Designing a minibinder against a restriction endonuclease subunit

The target is restriction endonuclease subunit S from Lactobacillus delbrueckii, possibly a single domain of it: WEWVRLGDVTRILMGQAPKGDTVSSNKENGIEFHQGKTFFGPKVIQRSDKYTSQDNKIIDAGTIVMAVRAPVGNVNLCDRKIYIGRGLAGIKPLKSGVNLLYLYNYLLTRKTHFESQATGSTFKAINGKIIENEVVPLPPLA

The starting binder has 63 residues: MSLVEEIKKLIKEANEMLDKGQYKGFPEKLEKIQELFSQLGEKDIDKMSKVYDKLIDRAKKKQ

The binder's second and third helices lie against a helical stretch of the target between Y102 and H113, and reach the target's W1 and W3. All structures and binding outcomes here come from computation, not from measurement. Each step makes replacements in the parent, the best design so far. Replaced residues are always the binder's.

Problem 1. S49, in helix 3, hydrogen-bonds to the target's T112 and to the backbone of T109, K111 and T112. How does S49→D compare with the parent in affinity?

Solution. It is predicted to fall short, and the parent stays. No reliable bound structure emerges. Aspartate is larger, charged and unable to donate a side-chain hydrogen bond, so it probably fits this backbone niche poorly.

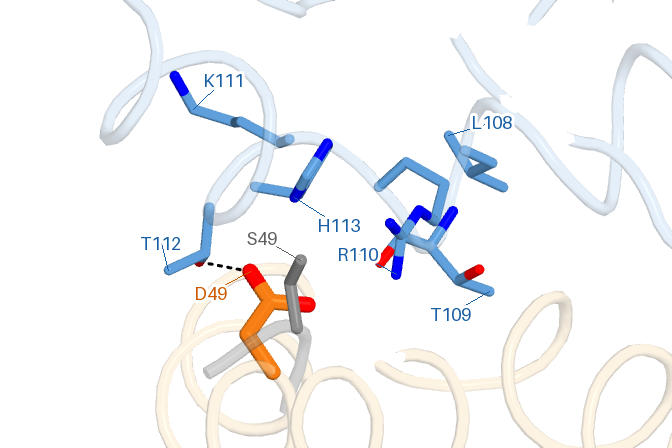
S49→D beside target residues L108 to H113, with the old side chain gray, the new one orange and the target blue. Only one of the repeated predictions is pictured each time, with dashes for its possible hydrogen bonds; some don't hold up in repeat predictions, and the text doesn't count them.

Problem 2. In helix 3, E42 pairs with the target's K37 and hydrogen-bonds to N74, while D53 pairs with R110 and contacts H113. Does E42→D with D53→N hold the target more tightly?

Solution. Seemingly not; the predicted grip loosens, and both are dropped. The binder's placement is uncertain. A shorter reach at 42 or the lost charge at 53 could be responsible.

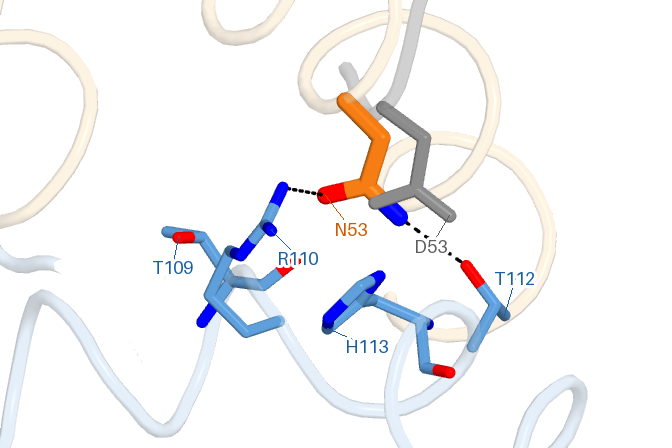
D53→N with the target's R110, T112 and H113.

Problem 3. Would D53→N alone, at that contact with the target's R110 and H113, set the binder back?

Solution. No, in the prediction it is more like standing still, so D53 stays. N53 hydrogen-bonds to R110 and T112, perhaps offsetting the lost salt bridge. The previous loss therefore points to E42→D, alone or in combination.

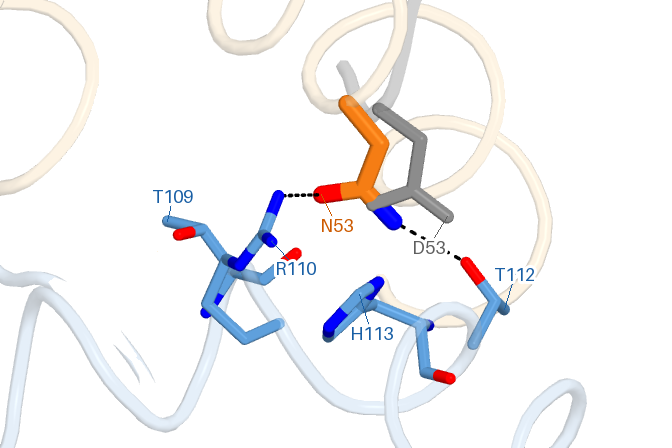
D53→N near the target's T109, R110, T112 and H113.

Problem 4. In helix 2, Q34 rests against the target's N105, Y106 and T109, and F37 against T109. Could Q34→M with F37→L boost binding?

Solution. No, predicted binding drops, and neither is kept. Without a trustworthy bound structure, the contacts offer no explanation, and neither replacement can be singled out.

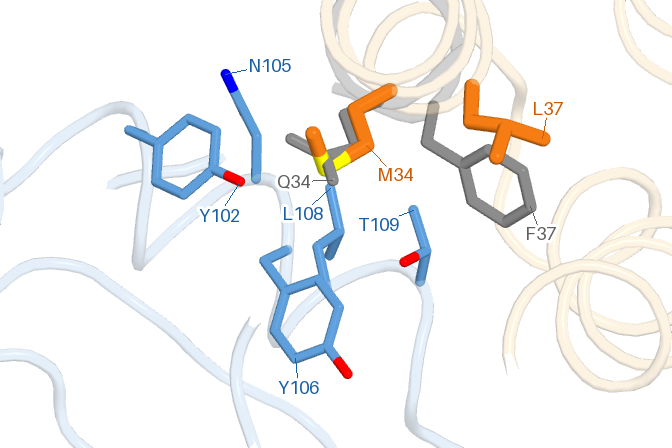
Q34→M and F37→L facing the target's N105, Y106 and T109.

Problem 5. Q63, at the binder's tip, lies against the target's W3 and hydrogen-bonds to it. Where does Q63→D stand relative to the parent?

Solution. It matches the parent closely in the prediction and is not adopted. The modelled pose is unreliable, so this only weakly suggests that the tip matters little.

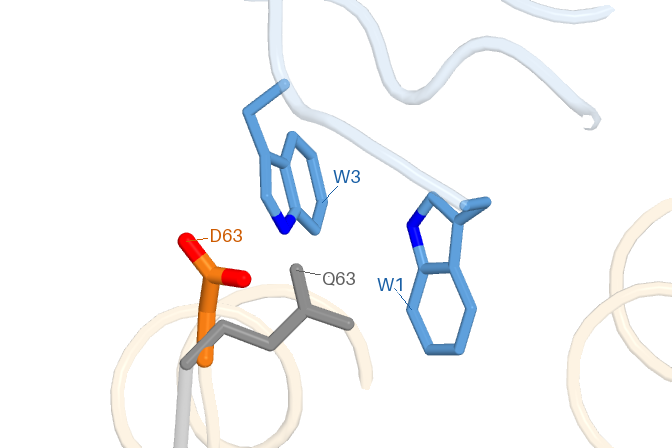
Q63→D near the target's W1 and W3.

Problem 6. P27, in helix 2, touches the target's W1. Does P27→F give a tighter hold?

Solution. Seemingly yes, by a large predicted margin, and this becomes the parent. F27 contacts W1, W3 and P137, while the binder's E31 shifts from Y102 to W1 and F26 leaves W1. The broad phenyl ring probably covers the two tryptophans better than proline can.

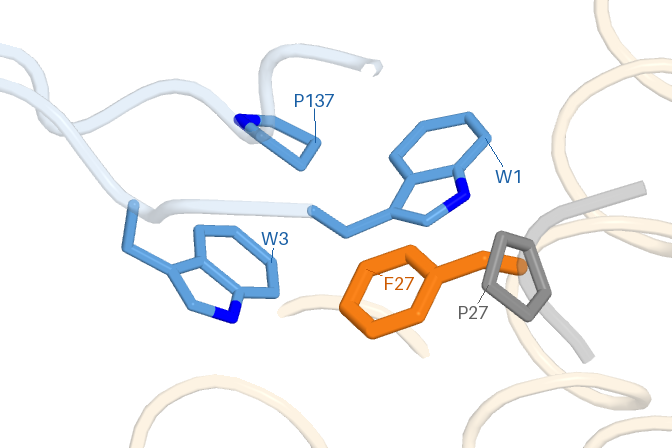
P27→F with the target's W1, W3 and P137.

Problem 7. Q34 now meets the target's Y102, N105, Y106 and T109, and Y52, in helix 3, meets T109 and R110. Would Q34→I with Y52→F be a step backward?

Solution. No, it is a large predicted step forward, and both carry on. I34 retains Y102, N105 and Y106, and F52 keeps both neighbors. The binder's L30 takes over P137 from F27. Removing polar groups from packed surfaces may lower the cost of shedding water, though the credit cannot be divided.

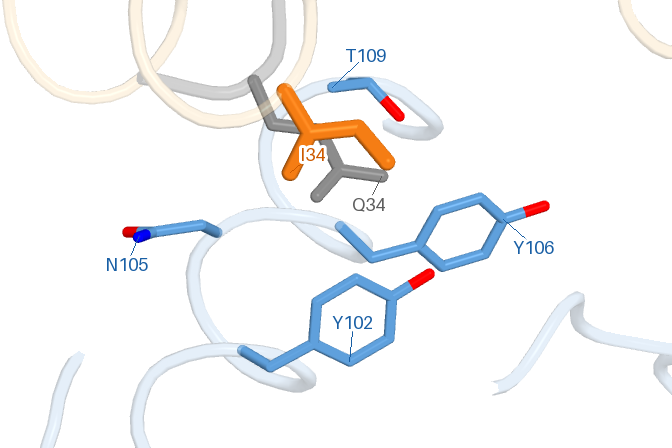
Q34→I against the target's Y102, N105, Y106 and T109.

Problem 8. S38, in helix 2, only grazes the target's N105 and L108. Could S38→G strengthen binding?

Solution. Yes, the prediction improves, and G38 joins the parent. Glycine itself makes little contact, but the binder's F37 and I45 now reach L108, and D57 forms a salt bridge with R110. Removing the side chain may let the helices settle closer.

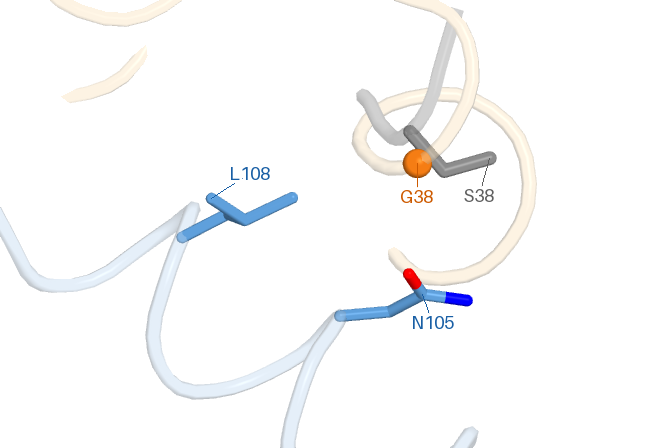
S38→G beside the target's N105 and L108.

Problem 9. F27 covers the target's W1 and W3. K60, in helix 3, lies on W3 and V135, hydrogen-bonds to the V135 backbone and pairs with E134, though it sits near the like-charged R110. How does F27→I with K60→E compare?

Solution. It falls far short in the prediction and is discarded. I27 reaches only W1, E60 hardly meets W3 or V135, and the binder's D57 loses R110. Thinner tryptophan coverage and an acid replacing the partner of E134 could both contribute.

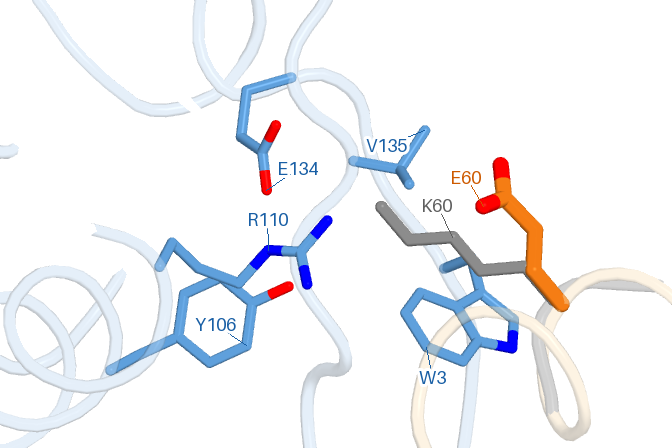
K60→E among the target's W3, R110, E134 and V135.

Problem 10. I34 sits against the target's Y102, N105 and Y106. Does I34→M grip more firmly?

Solution. Seemingly not; the computed grip loosens, so I34 stays. M34 touches the same residues, but the binder's F52 and D57 lose R110, and A59 loses W3. A longer, more flexible side chain may seat the binder differently, so being nonpolar appears insufficient here.

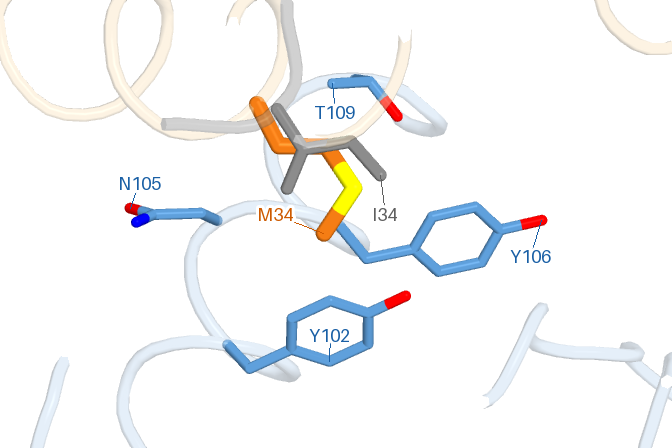
I34→M with the target's Y102, N105 and Y106.

Problem 11. L30, in helix 2, rests on the target's P137, near I34 on Y102, N105 and Y106. Would L30→R with I34→M be a setback?

Solution. Yes, predicted binding worsens greatly, and the parent stands. R30 touches W1 and P137, and M34 misses N105. The binder's F27 loses W3, and S49 loses two backbone hydrogen bonds. Since I34→M alone costs less, arginine probably adds harm by bringing charge into a nonpolar patch.

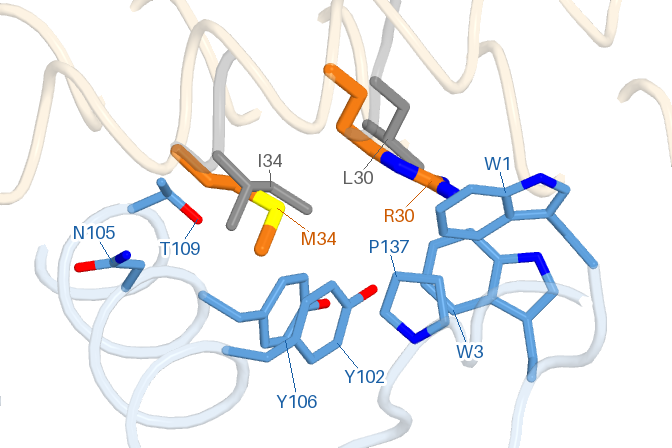
L30→R and I34→M near the target's W1, W3, Y102, Y106 and P137.

Problem 12. F52 lies against the target's T109 and R110. Could F52→T raise affinity?

Solution. No, binding is expected to stay level, and F52 remains. T52 touches only T109, and the binder's S49 loses two backbone hydrogen bonds, while D53 gains contacts with R110 and T112. These changes may balance, and an aromatic ring seems optional here.

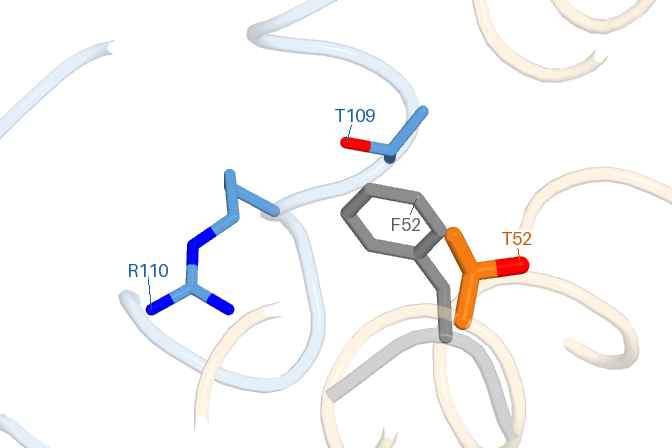
F52→T beside the target's T109 and R110.

Problem 13. I34 contacts the target's Y102, N105 and Y106, and D57, in helix 3, pairs with R110. How does I34→S with D57→E fare against the parent?

Solution. Its predicted affinity is lower, so neither is retained. E57 preserves the salt bridge, whereas S34 touches only N105. Leaving the two tyrosines is the likelier cause, although the replacements are not separated.

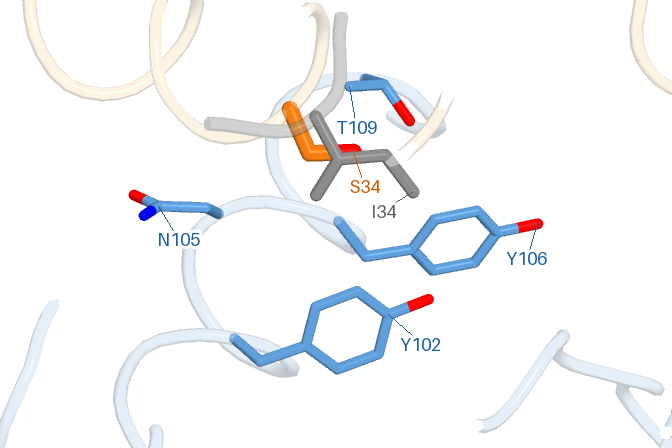
I34→S facing the target's Y102, N105 and Y106.

Problem 14. E31, in helix 2, leans on the target's W1. Does E31→D hold on more tightly?

Solution. Seemingly not; the modelled grip stays similar, and E31 remains. D31 still touches W1, suggesting that this contact tolerates a shorter acid.

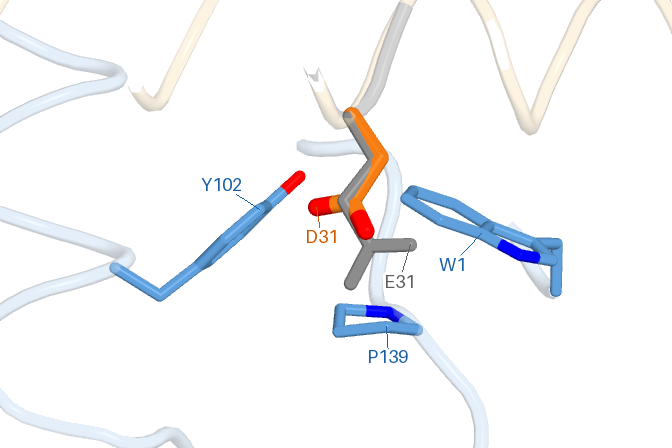
E31→D near the target's W1, Y102 and P139.

Problem 15. Q63 touches and hydrogen-bonds to the target's W3. Would Q63→Y be a step backward?

Solution. No, the prediction hardly moves, and Q63 stays. Y63 lies against W3 without the hydrogen bond. As with aspartate, the indifference may reflect a mobile chain end.

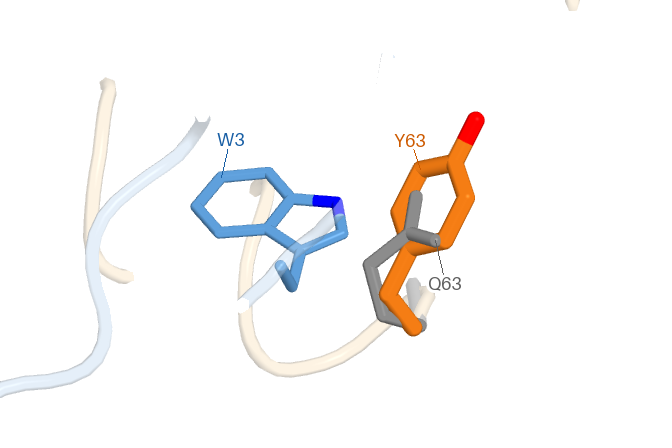
Q63→Y beside the target's W3.

Problem 16. E31 touches the target's W1, and F37 covers L108 and T109. Could E31→L with F37→R boost binding?

Solution. No, predicted binding falls sharply, and both are dropped. L31 adds Y102, but R37 loses L108, and the binder's I45 and D46 lose K111, including a salt bridge. Arginine may suit this spot poorly, near both a leucine and a positive charge, though L31 could share the blame.

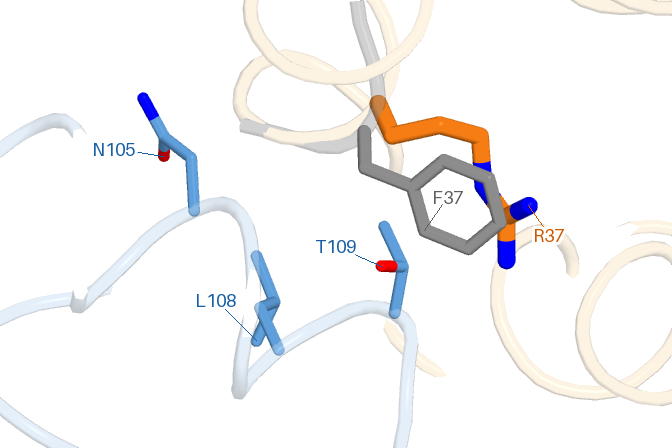
F37→R with the target's N105, L108 and T109.

The best design comes from step 8 and carries P27→F, Q34→I, S38→G and Y52→F. It is predicted to bind far better than the start, with a confidently modelled interface.

Its sequence is: MSLVEEIKKLIKEANEMLDKGQYKGFFEKLEKIIELFGQLGEKDIDKMSKVFDKLIDRAKKKQ

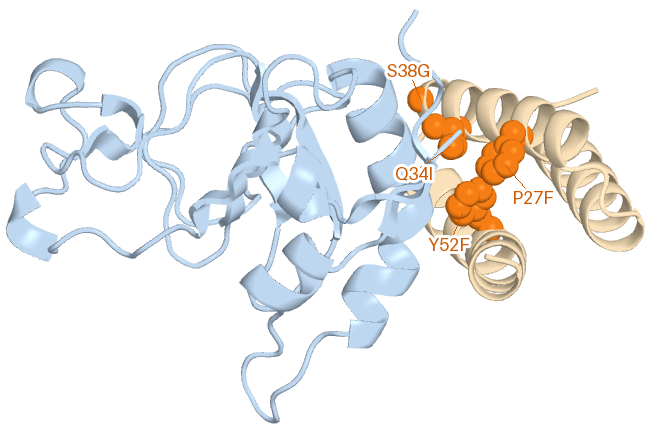
The final complex, with the target pale blue, the binder pale orange and side chains that differ from the start as orange spheres.

Along binder helix 2, the predictions favor well-fitted nonpolar side chains: an aromatic ring at 27 over the target's W1 and W3, leucine at 30 on P137, isoleucine at 34 against Y102 and Y106, and phenylalanine at 37 on L108 and T109. Glycine at 38 appears to make room for that fit.

Along helix 3, the favored design keeps a polar network: S49 at the target's backbone around T109 to T112, E42 at N74, D46 at K111, D53 and D57 at R110, and K60 at E134. Only some of these are probed individually. Binder positions 31, 52, 53 and 63 tolerate the single replacements tried.

The predictions argue against aspartate at 49 and methionine at 34. With less certainty, because they come in pairs, they also disfavor arginine at 30 or 37, isoleucine at 27, serine at 34, aspartate at 42 and glutamate at 60.